Replacements in a nanobody modelled against YukD

A glutamate near the start of a helix stood out in this site on YukD from Acetatifactor. It lay between a largely hydrophobic patch and a more polar stretch where a loop entered the helix, and both CDR2 and CDR3 of the starting nanobody (VHH) reached it. All structures and effects on binding described here were computed, not measured, and may be mistaken.

The YukD sequence: MAANKAIITLNLVSMGISHDLEVPLDISANELCAALFQRYMPDRDSDVQQYYLKSERPIALLRGERTLREYGLRDGSVINITR

The starting nanobody: QVQLVESGGGLVQAGGSLRLSCAVSGRTSDVKAVGWFRQAPGKEREFVAGIKSFLGVTYVADSAKGRFTISRDNAKNSVYLQMDSLKPEDTALYYCAAAVRYFRGGNFDPSAFDYWGQGTQVTVSS

Predicted complex (target, then binder):
Amino acid sequence: MAANKAIITLNLVSMGISHDLEVPLDISANELCAALFQRYMPDRDSDVQQYYLKSERPIALLRGERTLREYGLRDGSVINITR
Amino acid sequence: QVQLVESGGGLVQAGGSLRLSCAVSGRTSDVKAVGWFRQAPGKEREFVAGIKSFLGVTYVADSAKGRFTISRDNAKNSVYLQMDSLKPEDTALYYCAAAVRYFRGGNFDPSAFDYWGQGTQVTVSS
């Protein structure tokens, strides 16, 4: 059976915060960004446009309508919220 | 398939509060979002508040901001709409609905929702 979720390490780089997060693989990078920014960046108007998501394992800039599965994210991937 | 059952509606005086509940059953793992909608007589069904499954991201319509709060209890497969400072304009049949397909952002258009409850009546008197 194919996995529909993955456990990744989430780093909020500017705050030095790191923890594990379970993410659904069939959401888009845009949807992931929106959810993470709402949860972790409460003042989102202009400041959200300054942040982006970079993954590791594999290295990628997460944006657009490609799904996390299409990017190749999996258990042990890293997602960095950075500017 | 997903089933939704609303409860908690009733008659309340203006300024009062009600809490609506939506019990979600069936293939609940397929649910990507739950939304509350309402329809007053002679008007179109309109979005009130919604919650997406991933990270519990919430959205509230402008007419309800500051007065209504959506929340969920995953252990009970239930979604709640806390309605405070109720006005006669809030009188409507309130529905909960579930989407099993992803949709962009806060676009809680009724057409994005695949399963609907029967509705619970909220009546706010002056």

Numbering ran sequentially along each chain, with no antibody scheme. The glutamate, YukD's Glu31, formed a salt bridge with the nanobody's Lys52. Further along CDR2, Phe54 and Leu55 covered the hydrophobic patch, and Thr58 made a backbone hydrogen bond to the target's Gln38. Each mutant carried one replacement in the nanobody and was compared with the baseline, the best design up to that point.

Y102H replaced a CDR3 tyrosine that rested against the target's Asp26, Ile27 and Glu31. It was predicted to be beneficial and entered the baseline. His102 lay against Pro24, Asp26 and Ile27 and hydrogen-bonded to Asp26, while the target's Glu31 gained packing from the nanobody's Lys52 and a backbone hydrogen bond from its Gly105. The smaller ring probably suited this loop better and let its neighbours settle in.

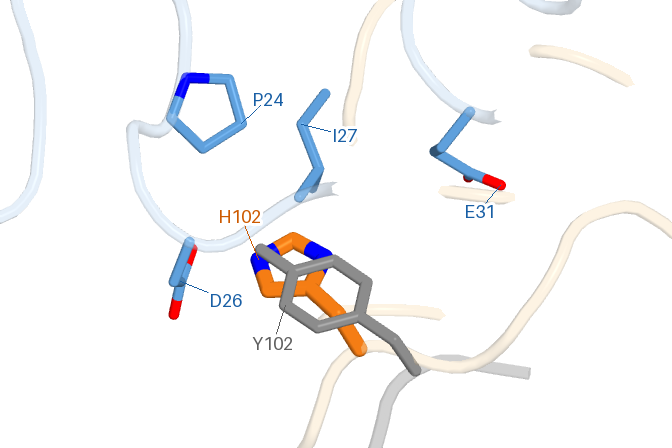
Y102H, with the old side chain in gray, the new one in orange and the target's Pro24, Asp26, Ile27 and Glu31 in blue. The close-ups each come from a single predicted structure, whose polar contacts are dashed; only those that persist from model to model count as bonds in the text.

R104D reversed the charge of a CDR3 arginine that formed a salt bridge with the target's Glu65. Predicted affinity was much higher, and this mutant became the baseline. Asp104 hydrogen-bonded to the target's Ser28, although it sat close to the like charge of Glu31. A short hydrogen-bond acceptor may have fitted the entrance to the helix well enough to outweigh both that repulsion and the lost salt bridge.

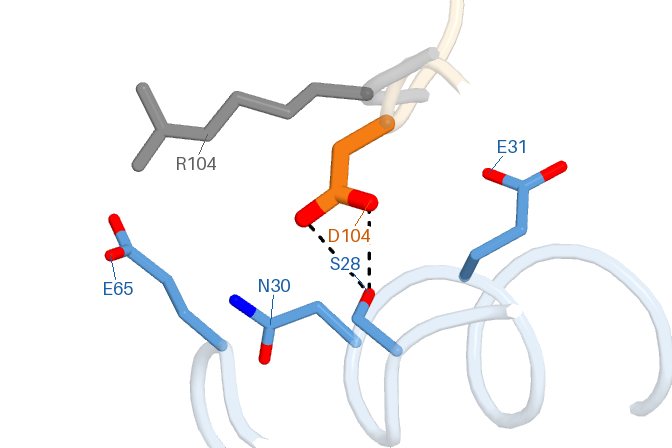
R104D beside the target's Ser28, Asn30, Glu31 and Glu65.

V57A trimmed a CDR2 valine that leaned on Ala35 and Gln38 in the target's helix. The mutant was predicted to bind more tightly, so Ala57 joined His102 and Asp104 in the baseline. The alanine only grazed the same residues, and the contacts alone did not explain the gain.

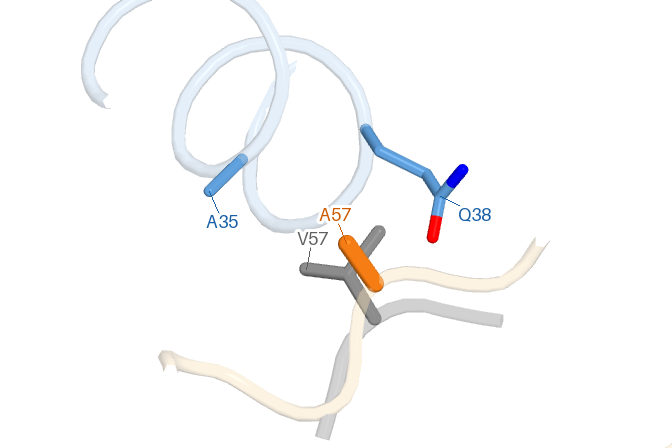
V57A with the target's Ala35 and Gln38.

Y59R put a positive charge in place of a CDR2 tyrosine that just brushed the target's Glu31 and Ala34. This was computed to be strongly unfavorable, and the baseline stood. Arg59 found no lasting partner. The nanobody's Lys32 gained a salt bridge to the target's Asp26, but His102 lost its hold on Pro24 and Asp26, including the hydrogen bond. The cost therefore seemed to come indirectly, through a disturbance of CDR3.

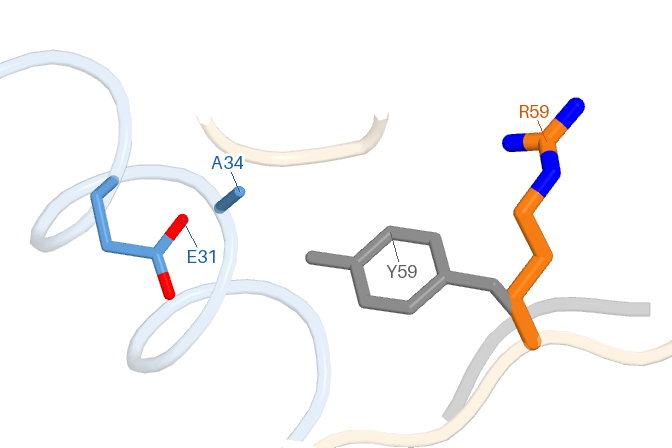
Y59R with the target's Glu31 and Ala34.

H102S removed the ring that lay against the target's Pro24, Asp26 and Ile27 and hydrogen-bonded to Asp26. The mutant was expected to be a weaker binder, and histidine stayed. Ser102 made only glancing contact with Asp26 and Ile27, which suggested that polarity was not enough without the reach and surface of the ring.

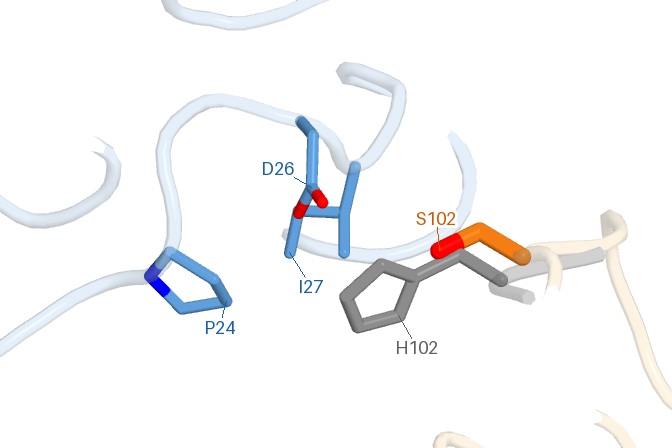
H102S beside the target's Pro24, Asp26 and Ile27.

L55N exchanged the CDR2 leucine lying on the target's Ala35 and Leu36 for an amide of similar size. Predicted affinity was far lower, and the replacement was dropped. The nanobody could no longer be placed reliably on YukD, so there were no new contacts to interpret. A polar group was plausibly a poor match for this nonpolar face of the helix.

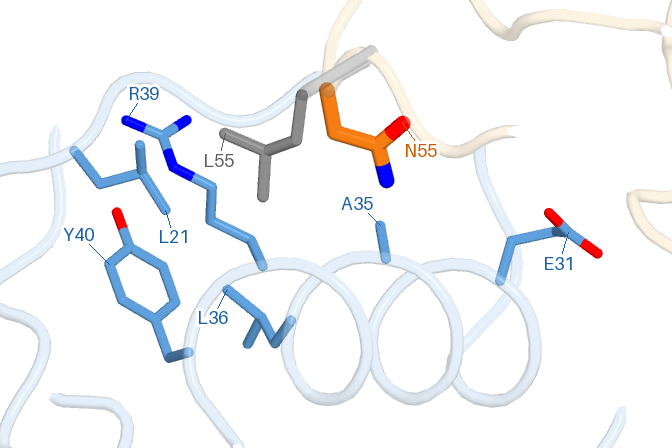
L55N laid onto the baseline pose, among target residues including Ala35, Leu36 and Arg39.

F103W enlarged a CDR3 phenylalanine that only skimmed the target's Glu31. The replacement was predicted to be strongly deleterious and was not kept. Trp103 touched Glu31 just as lightly, but the backbone hydrogen bond from the nanobody's Gly105 to Glu31 disappeared. The bulkier ring may have altered the shape of CDR3 while adding nothing at the interface.

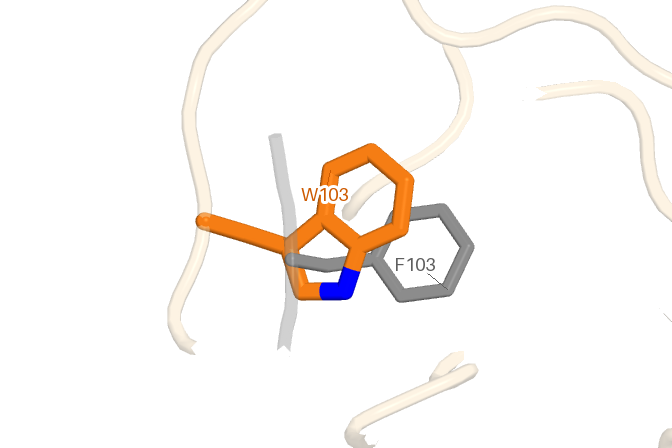
F103W, with no target residue near enough to be drawn.

F54I put a branched aliphatic side chain where the CDR2 phenylalanine nestled among the target's Val23, Pro24, Ile27, Leu32 and Ala35. The mutant was predicted to bind much more weakly, so Phe54 remained. No dependable model of the complex emerged. Isoleucine was still hydrophobic, but probably could not span strand, loop and helix as the flat ring had.

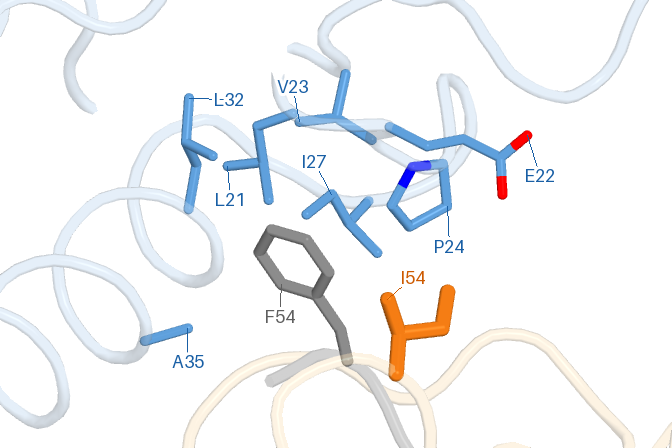
F54I laid onto the baseline pose, among target residues including Val23, Pro24, Ile27, Leu32 and Ala35.

D104E added a methylene to the aspartate that hydrogen-bonded to the target's Ser28 near Glu31. The change was predicted to be neutral, and the baseline kept aspartate. Glu104 bonded to both Ser28 and Asn30 and was still close to the negative charge of Glu31. Either acid apparently served, with no net return from the added bond.

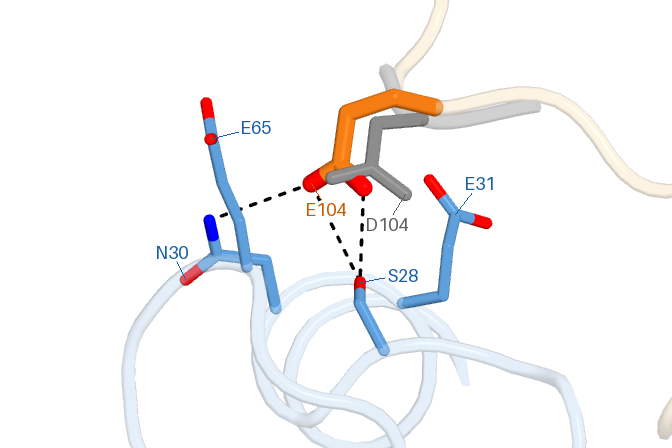
D104E with the target's Ser28, Asn30, Glu31 and Glu65.

L55A cut back the leucine that covered the target's Ala35 and Leu36. It was computed to be highly unfavorable and was discarded. The binding orientation became uncertain. Since alanine was nonpolar too, the position seemed to need bulk as well as hydrophobicity.

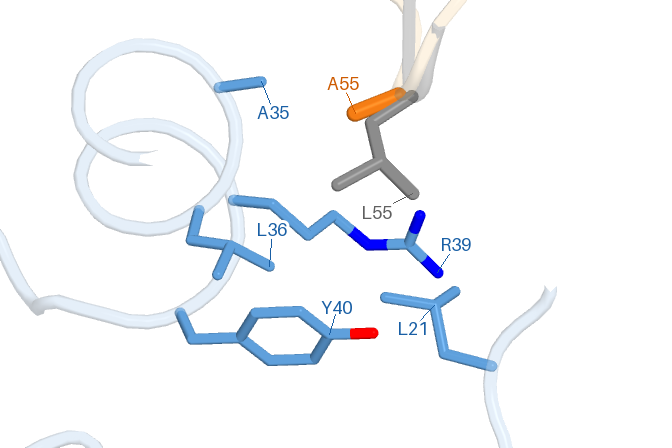
L55A superimposed on the baseline pose, with the target's Leu21, Ala35, Leu36, Arg39 and Tyr40.

F54L substituted leucine for the ring in contact with the target's Val23, Pro24, Ile27, Leu32 and Ala35. Predicted affinity was much lower, leaving the baseline unchanged. This mutant had no trustworthy placement either. Leucine lacked isoleucine's branch next to the backbone, so the missing aromatic ring was the likelier cause in both cases.

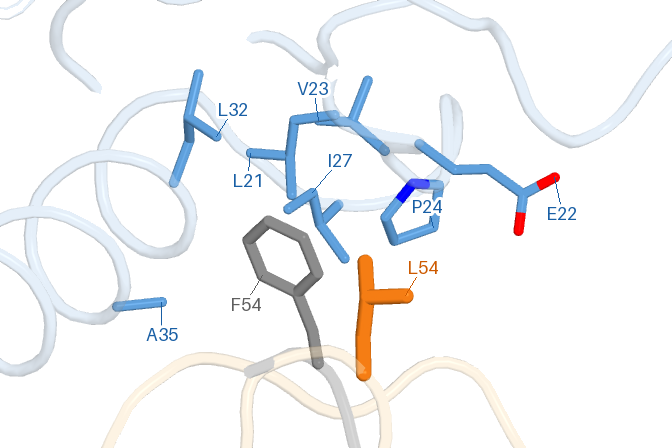
F54L superimposed on the baseline pose, near target residues including Val23, Pro24, Ile27 and Leu32.

L55I swapped the leucine on the target's Ala35 and Leu36 for its isomer. The mutant was expected to be a far weaker binder and was set aside. Its position on YukD was poorly defined. With size and hydrophobicity essentially unchanged, the result pointed to shape: branching at the beta carbon may have spoiled the fit or strained the CDR2 turn.

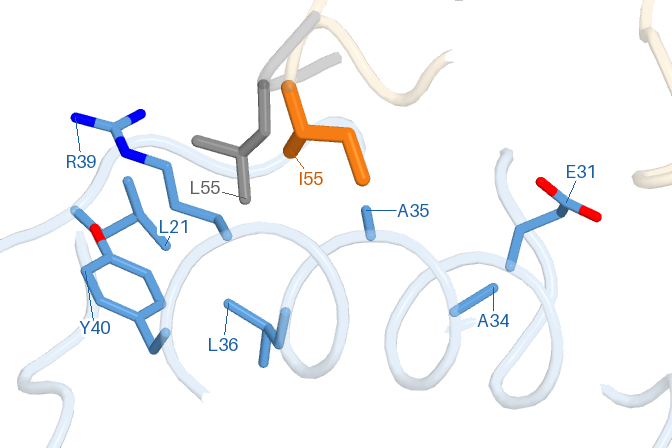
L55I laid onto the baseline pose, near target residues including Ala34, Ala35, Leu36 and Arg39.

L55Q placed a longer, polar side chain where leucine met the target's Ala35 and Leu36. It was predicted to be severely deleterious, and leucine was retained. The modelled complex was again unreliable. Extra reach did not rescue an amide here, consistent with a need for leucine's particular nonpolar shape.

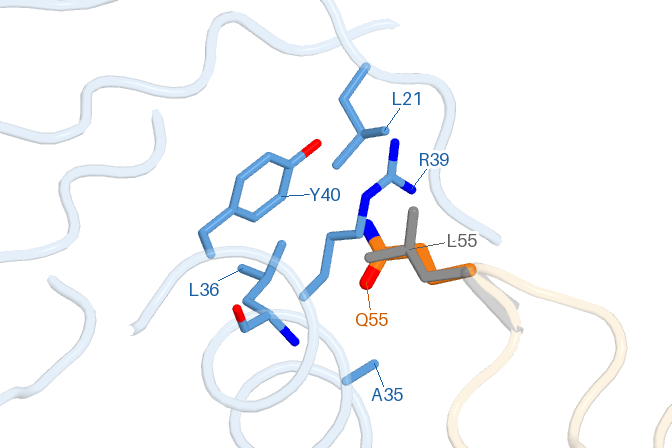
L55Q laid onto the baseline pose, with the target's Leu21, Ala35, Leu36, Arg39 and Tyr40.

D104S removed the charge of the aspartate that bonded to the target's Ser28 alongside Glu31. The mutant was predicted to bind more weakly and was not carried forward. Ser104 hydrogen-bonded to Ser28 and Glu65 and escaped the like-charge pairing, so the contacts offered no obvious reason. One possibility was that a carboxylate benefited from the partial positive charge at the amino end of the helix.

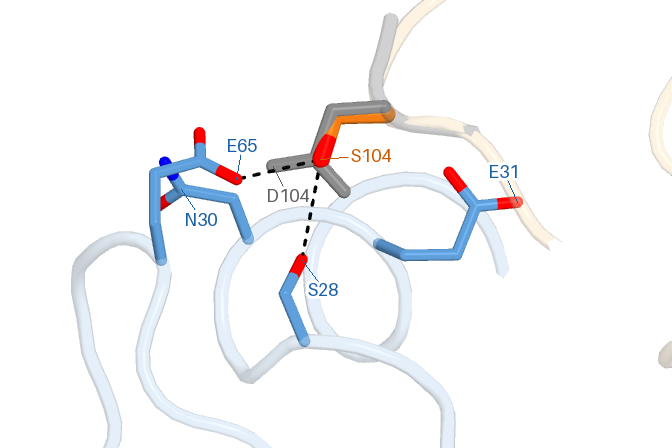
D104S beside the target's Ser28, Asn30, Glu31 and Glu65.

F54Y added a hydroxyl to the ring surrounded by the target's Val23, Pro24, Ile27, Leu32 and Ala35. The addition was computed to be very unfavorable, and the baseline held. No convincing bound arrangement was found. Aromaticity alone was apparently insufficient, perhaps because this nonpolar hollow offered the hydroxyl neither room nor a partner.

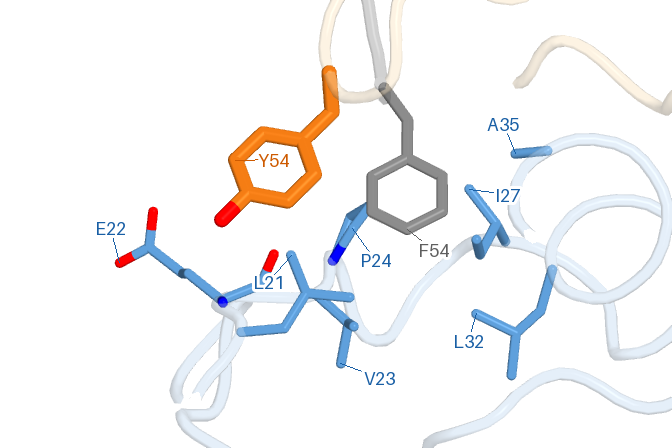
F54Y superimposed on the baseline pose, among target residues including Val23, Pro24, Ile27, Leu32 and Ala35.

D104M introduced a flexible, nonpolar side chain in place of the aspartate bonded to the target's Ser28. Predicted affinity was far lower, and aspartate stayed. Met104 rested against the target's Asn30 and Glu65 but made no bond to Ser28. Both acids and serine had made that bond, whereas arginine had not, which suggested that it mattered more here than packing.

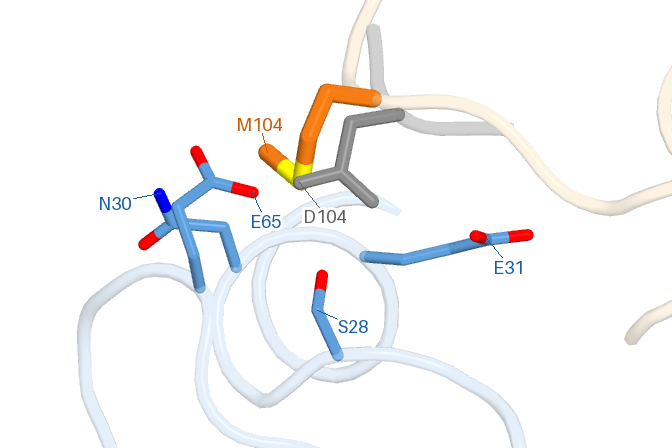
D104M with the target's Ser28, Asn30, Glu31 and Glu65.

The best design overall combined Y102H, R104D and V57A. It was predicted to bind much more tightly than the starting nanobody, and its interface was modelled with confidence.

Its sequence: QVQLVESGGGLVQAGGSLRLSCAVSGRTSDVKAVGWFRQAPGKEREFVAGIKSFLGATYVADSAKGRFTISRDNAKNSVYLQMDSLKPEDTALYYCAAAVRHFDGGNFDPSAFDYWGQGTQVTVSS

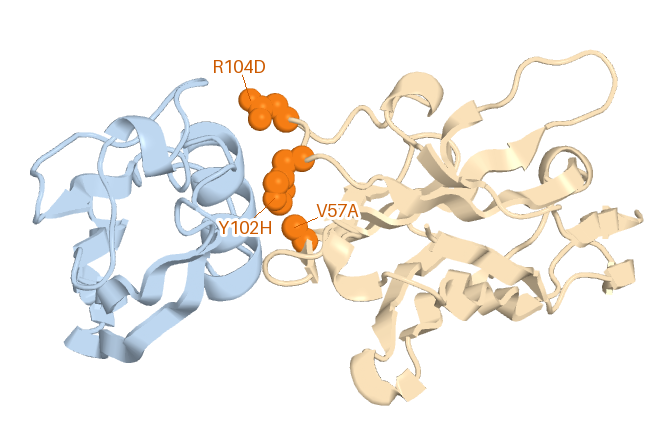
The whole final complex, with YukD in pale blue, the nanobody in pale orange and the side chains that differ from the start as orange spheres.

Taken together, the predictions favored a closely fitted hydrophobic centre in CDR2, with Phe54 against the target's Val23, Pro24, Ile27, Leu32 and Ala35, and Leu55 on Ala35 and Leu36. Around it, the nanobody's Lys52 and Gly105 held the target's Glu31, and its Thr58 bonded to Gln38, although these positions were never varied. In CDR3 the predictions preferred histidine at 102, able both to pack and to hydrogen-bond to the target's Asp26, and either acid at 104, bonded to Ser28. At the nanobody's position 57 they preferred alanine to valine. They argued against smaller, differently branched or more polar side chains at 54 and 55, against serine at 102, and against arginine, methionine or serine at 104. They also disfavored arginine at 59 and tryptophan at 103, positions that scarcely met YukD but where replacement cost modelled hydrogen bonds elsewhere in the interface.